Side-chain swaps in a minibinder against an ECF sigma factor

The target was an RNA polymerase sigma-70 factor of the bacterial ECF subfamily: MNLTSDDILLIELRKGNNGAYDQLFLKYYNALCLHAYFLLKNEEEARELVQLFFVDLWEKKKFFLLEGSVKNYFYQSIKNRCMNHMRDEARKRRKQLEWEQHFSEYEDDLETSPSEDLFLLIDKAVEQLPIQRREALRLVYLQNKKYQEAAKIMGISVNSLKTHLKLGLKNLREGLNITKEA

The starting design was a three-helix minibinder of 66 residues: MDDDLFFKLQLIYGVWRMIAKMRKKGKSKEEMREAVREAIEMAKGMKELSEGFIKDLEEEAEDLIN

Computed backbone of the complex, before any changes:
Amino acid sequence: MNLTSDDILLIELRKGNNGAYDQLFLKYYNALCLHAYFLLKNEEEARELVQLFFVDLWEKKKFFLLEGSVKNYFYQSIKNRCMNHMRDEARKRRKQLEWEQHFSEYEDDLETSPSEDLFLLIDKAVEQLPIQRREALRLVYLQNKKYQEAAKIMGISVNSLKTHLKLGLKNLREGLNITKEA
Amino acid sequence: MDDDLFFKLQLIYGVWRMIAKMRKKGKSKEEMREAVREAIEMAKGMKELSEGFIKDLEEEAEDLIN
């Protein structure tokens, strides 16, 4: 009969025992996902948030900063990450609305393309990009890779990556019929 | 296309359309640059946008103005 407690697992984790990390993950993962789900109301986001928490816990050695019970630390950490996520989403929505209002002011004609048409237009323009320009755009803008990391993934220099991005955006502008002529 | 990618690309597109409309109305290059500066300040307030994206947006706008 082995009475393994969170304190014992934390001690072993601090010693670098990968098995202790796995046991803490298995013990808490589903419960933390449920906790995050009740806050976020989105299952995929809840799972991703909890997975990133465990990655950070291990990679950044945050278990050395842990005070009090492991359970309380885990649940408070997830709550804080959920609250930050929701705050960021609300701020993003407000900024998007401000951007849309600012754009309407400068466009001032009420003739607008339906959102679906704009989405298809831009999507088609992206599909028409040469492969390296499209890949650079996806790594940097979709996957949020820093320029150096994206360049390493593509096996090219940082300057070449920036060139692919610049030319890719120029191709998009031209494909979307934005010209310098008045 | 992913919604996050579309969000970023439609921001760039919005700036391009703003510049094109201002040019069609006969606005000066400096007036267009001022409008771009305002849009850039709004974009800097969006935590989801990287410094690299903001720089790309600035460069694309300046290229279109010139």

The site was largely helical. The binder's N-terminus and first helix lay against a hydrophobic stretch of the target that included Leu118, Phe119, Ile122, Leu172 and Ile178, while its third helix met target Tyr141, Tyr147, Arg173 and Lys180. All structures and outcomes described here were computed, and none was tested by experiment. Each trial altered the binder and was compared with the incumbent, the best design up to that point.

1. Glu38Asn was predicted to be harmless. Neither side chain at this second-helix position made steady contact with the target, so removing the charge probably mattered little. The starting design remained the incumbent.

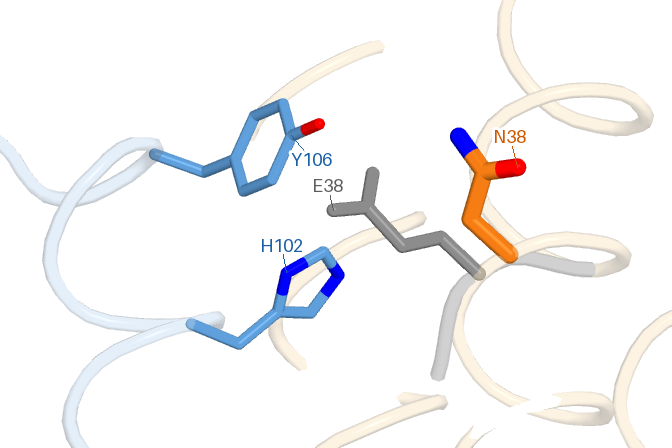
Glu38Asn with target His102 and Tyr106, showing the old side chain in gray, the new one in orange and target residues in blue. Throughout, dashed lines are the polar contacts of just the one model drawn; the text goes by what most predictions agree on, which may be fewer bonds.

2. Asp56His was predicted to bind worse and was dropped. From the third helix, aspartate had hydrogen-bonded to target Tyr141 and Tyr147. Histidine packed against both but bonded only to Tyr147, suggesting that a small carboxylate suited the paired hydroxyls better.

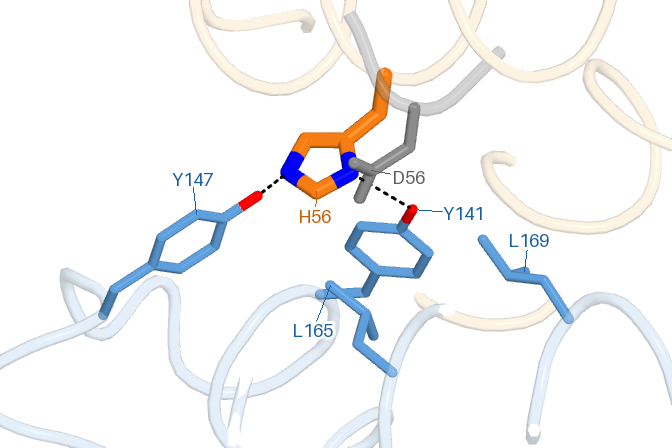
Asp56His with target Tyr141, Tyr147, Leu165 and Leu169.

3. Lys21Val/Ala35Tyr/Phe53Ile, one swap in each helix, was predicted to impair binding. Val21 reached target Tyr106 and Leu110, Tyr35 found target His102, and Ile53 touched target Val140 as well as Tyr141. However, binder Lys8 and Asp56 stopped packing against Tyr141. That loss may have outweighed the gains, but no swap could be blamed individually, and none was kept.

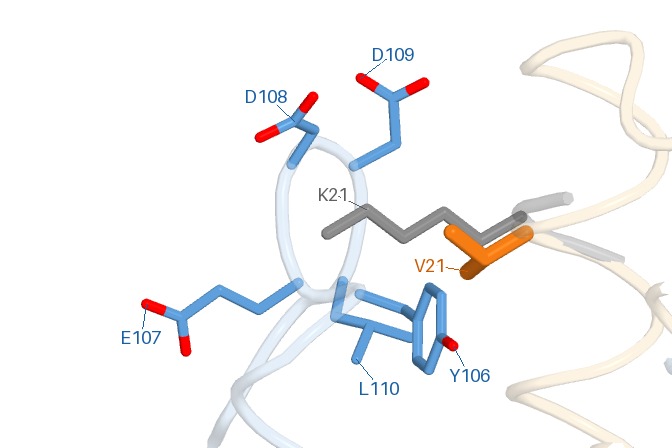
Lys21Val with target Tyr106, Glu107, Asp108, Asp109 and Leu110.

4. Leu57Trp was predicted to be harmful and was discarded. Neither residue at this third-helix position steadily touched the target, so the contacts offered no explanation. The bulky indole may have disturbed the binder's own packing.

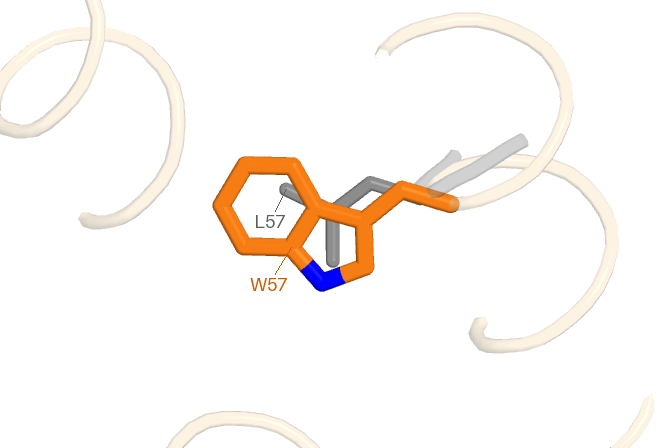
Leu57Trp, with the old binder superimposed on the new pose and no target residue near enough to draw.

5. Leu64Phe was predicted to bind better and became the incumbent. Near the binder's C-terminus, leucine had rested on target Ile178 and Lys180; phenylalanine also reached Arg173 and Thr179. The ring may have fitted this patch better, although distant changes, including a salt bridge from binder Asp4 to target Lys92, could also have contributed.

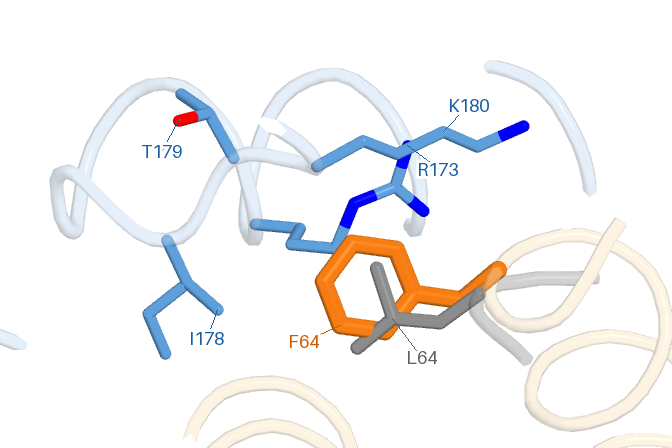
Leu64Phe with target Arg173, Ile178, Thr179 and Lys180.

6. Gly14Lys was predicted to impair binding and was rejected. The first-helix glycine had grazed target Trp99 and Phe103, whereas lysine found no steady partner. Binder Leu11 also lost target Trp99, and the Asp4 salt bridge disappeared. A long, charged side chain perhaps crowded this aromatic surface.

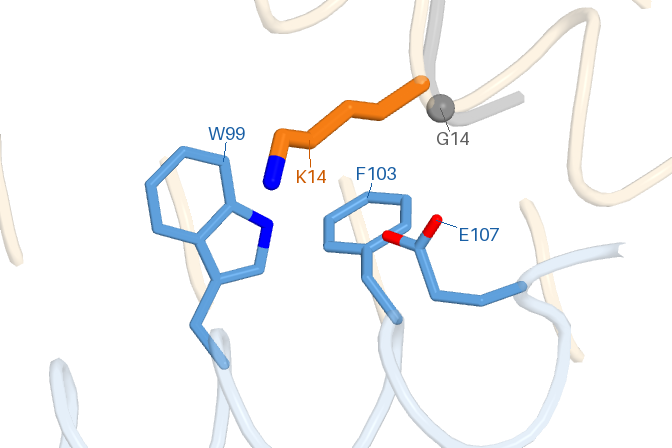
Gly14Lys with target Trp99, Phe103 and Glu107.

7. Phe64Asn was predicted to leave binding about the same, so Phe64 stayed. Asparagine only brushed target Arg173 and Lys180, but the pose shifted, bringing binder Phe7 onto target Asn30 and Leu34. The new contacts may have compensated for the lost ring, which evidently was not indispensable.

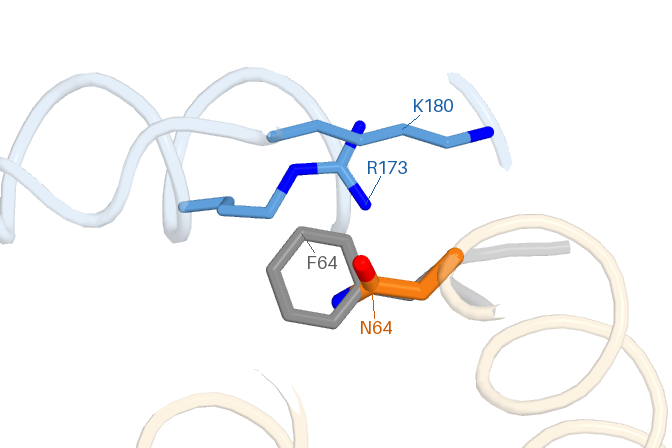
Phe64Asn with target Arg173 and Lys180, the old binder superimposed on the new pose.

8. Lys8Phe/Leu11Val/Asp56Ile was predicted to bind far worse and was abandoned. Lys8 had hydrogen-bonded to target Asn144 and the Tyr141 backbone, and Asp56 to both target tyrosines. Their replacements offered only packing, on Tyr141 and nearby leucines. The pose shifted, and position 11 moved from target Trp99 to Leu34. Losing the hydrogen bonds was a plausible cause, though the swaps were not separated.

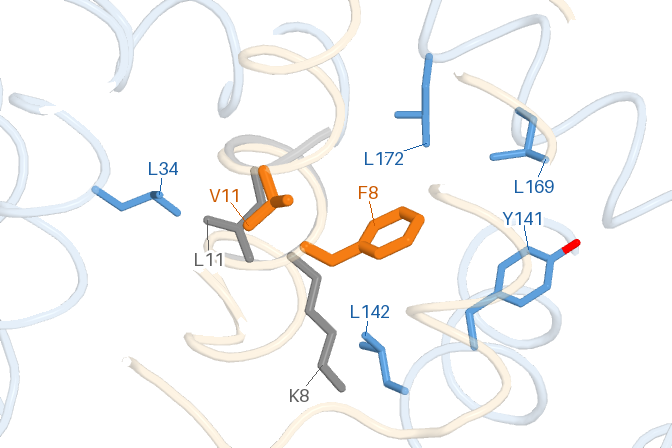
Lys8Phe and Leu11Val with target Leu34, Tyr141, Leu142, Leu169 and Leu172, the old binder superimposed on the new pose.

9. Tyr13Leu was predicted to be harmful, and tyrosine was retained. In the first helix, it had spanned target Leu118, Leu176 and Ile178; leucine fell short of Leu176. The larger ring probably filled this hydrophobic surface more completely.

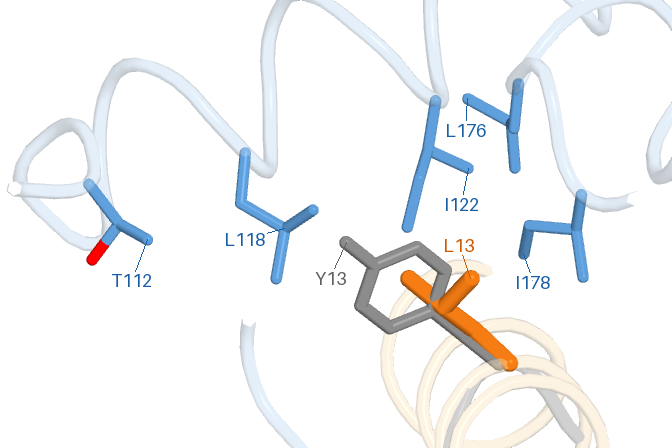
Tyr13Leu with target Thr112, Leu118, Ile122, Leu176 and Ile178.

10. Met46Leu was predicted to improve binding and was carried forward with Phe64. The second-helix methionine had lain on target Lys95 and Trp99. In a shifted pose, leucine packed against target Asn30, Cys33 and Leu34, its backbone hydrogen-bonding to Asn30. Binder Asp3 and Phe7 settled on the same target helix. A compact hydrophobic side chain apparently suited this surface.

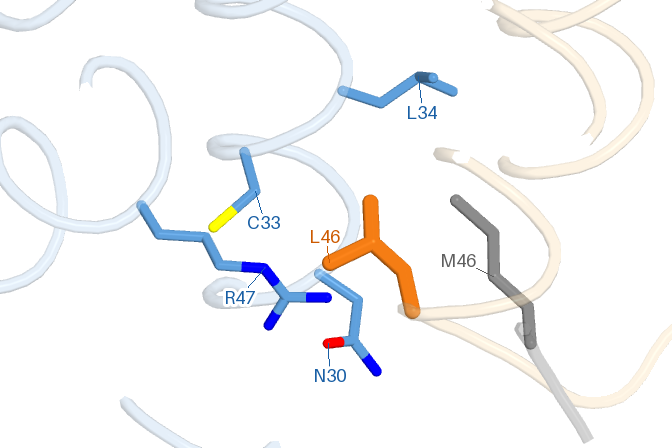
Met46Leu with target Asn30, Cys33, Leu34 and Arg47, the old binder superimposed on the new pose.

11. Arg23Lys was predicted to be harmless but was not adopted. From the first helix, arginine had packed on target Lys180 and hydrogen-bonded to its backbone. Lysine did neither, implying that this peripheral contact contributed little.

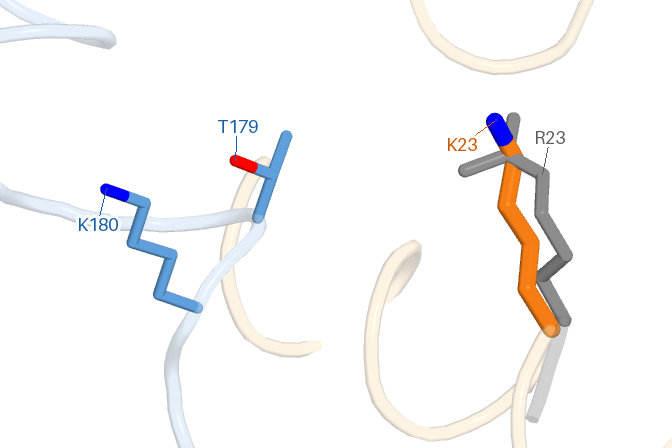
Arg23Lys with target Thr179 and Lys180.

12. Asp2Gln was predicted to make little difference, and the incumbent stood. Both residues leaned on target Leu142 from the N-terminal loop, a contact that seemed not to need a charge. Salt bridges from binder Arg17 and Lys25 also vanished without evident cost.

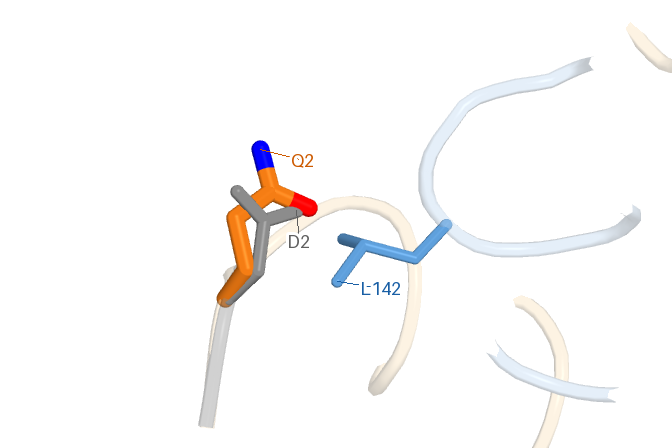
Asp2Gln with target Leu142.

13. Leu9Phe/Arg17Leu/Ala39Gln was predicted to impair binding severely and was rejected. Phe9 extended beyond target Ile122 to Val126 and Leu172, while Leu17 exchanged a salt bridge with target Asp109 for packing on Phe38. Position 39 moved from target Phe38 to Tyr37. Binder Leu11 and Val15 lost Phe38, and binder Lys21 approached the like-charged target Lys41. Together, the swaps may have unseated the first helix.

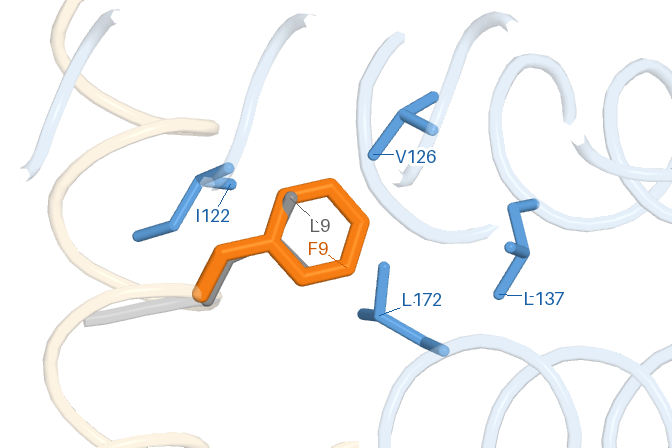
Leu9Phe with target Ile122, Val126, Leu137 and Leu172.

14. Leu46Glu was predicted to bind worse, so leucine stayed. Glutamate kept the contacts with target Asn30 and Cys33 and formed a salt bridge with target Arg47. It lost target Leu34, however, and the backbone of binder Gly45 stopped hydrogen-bonding to Arg47. The charge pair apparently could not repay the lost hydrophobic fit.

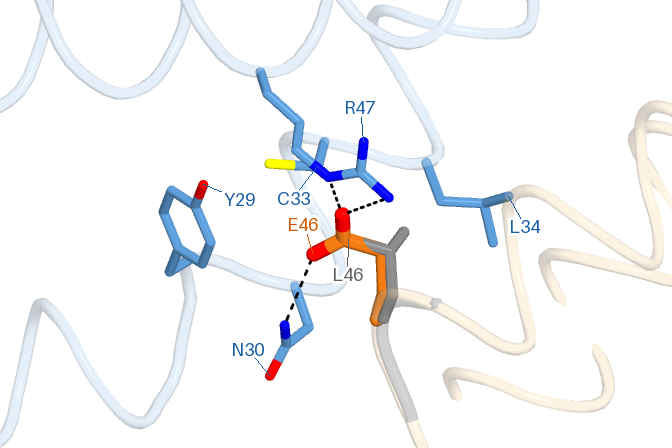
Leu46Glu with target Tyr29, Asn30, Cys33, Leu34 and Arg47.

15. Ile12Ala/Arg17Thr/Gly52Asn was predicted to be helpful and became the incumbent. Ala12 gave up a glancing contact with target Leu169. Thr17 kept target Ile178 but lost the salt bridge to Asp109, which now paired with binder Lys25. Asn52 packed on target Tyr147, where glycine had lacked steady contact, and binder Gln10 reached target Tyr75. Smaller side chains may have let the first helix settle, but no swap could be credited alone.

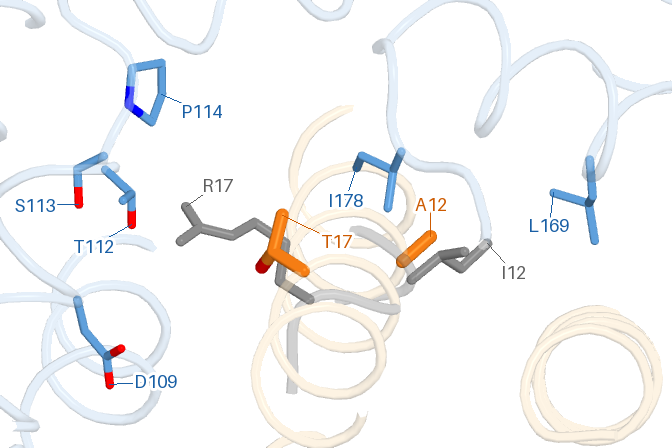
Arg17Thr and Ile12Ala with target Asp109, Thr112, Ser113, Pro114, Leu169 and Ile178.

16. Ala43Trp/Asp56Met/Leu57Tyr was predicted to bind far worse and was discarded. Trp43 lost alanine's light touch on target Leu34, and Tyr57, like leucine, merely grazed target Leu169. Met56 spread over target Tyr141, Lys162, Leu165, Lys166 and Leu169 but forfeited both tyrosine hydrogen bonds. That loss and the added bulk at position 57 echoed trials 2 and 4, so either could have contributed.

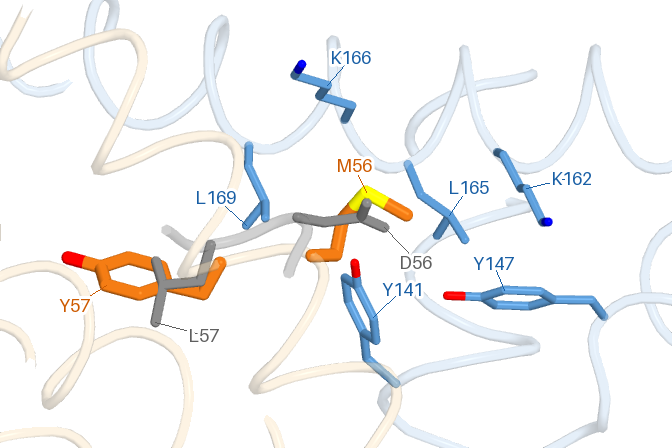
Asp56Met and Leu57Tyr with target Tyr141, Tyr147, Lys162, Leu165, Lys166 and Leu169.

The best design came from trial 15 and carried Ile12Ala/Arg17Thr/Met46Leu/Gly52Asn/Leu64Phe. It was predicted to bind far better than the starting design, with a confidently modelled interface. Its sequence was: MDDDLFFKLQLAYGVWTMIAKMRKKGKSKEEMREAVREAIEMAKGLKELSENFIKDLEEEAEDFIN

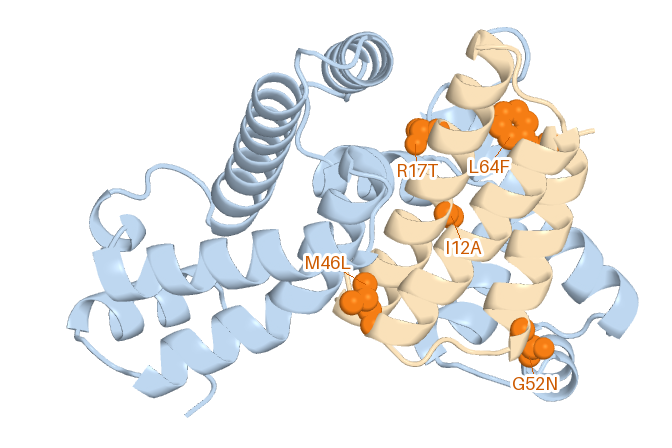
The final complex, with the target in pale blue, the binder in pale orange and side chains that differ from the start as orange spheres.

For this target, the predictions favored hydrophobic packing alongside a few well-placed hydrogen bonds. Binder Met1, Phe6, Leu9, Tyr13 and Trp16 covered the surface formed by target Leu118, Phe119, Ile122, Leu172 and Ile178, with an aromatic ring preferred to leucine at position 13. Binder Phe7, Leu11 and Leu46 gathered around target Leu34, and position 46 did best with leucine. Phenylalanine outperformed leucine at position 64, although asparagine matched it in a different pose.

Around target Tyr141, Asn144 and Tyr147, the predictions favored keeping the hydrogen bonds of binder Asp56 and, less certainly, Lys8. Every design that replaced Asp56 fared worse. Ala12, Thr17 and Asn52 were supported only as a set, while positions 2, 23 and 38 tolerated the polar swaps tried. The predictions argued against lysine at position 14, glutamate at 46, bulky rings at 57, and trading the tyrosine hydrogen bonds for more packing.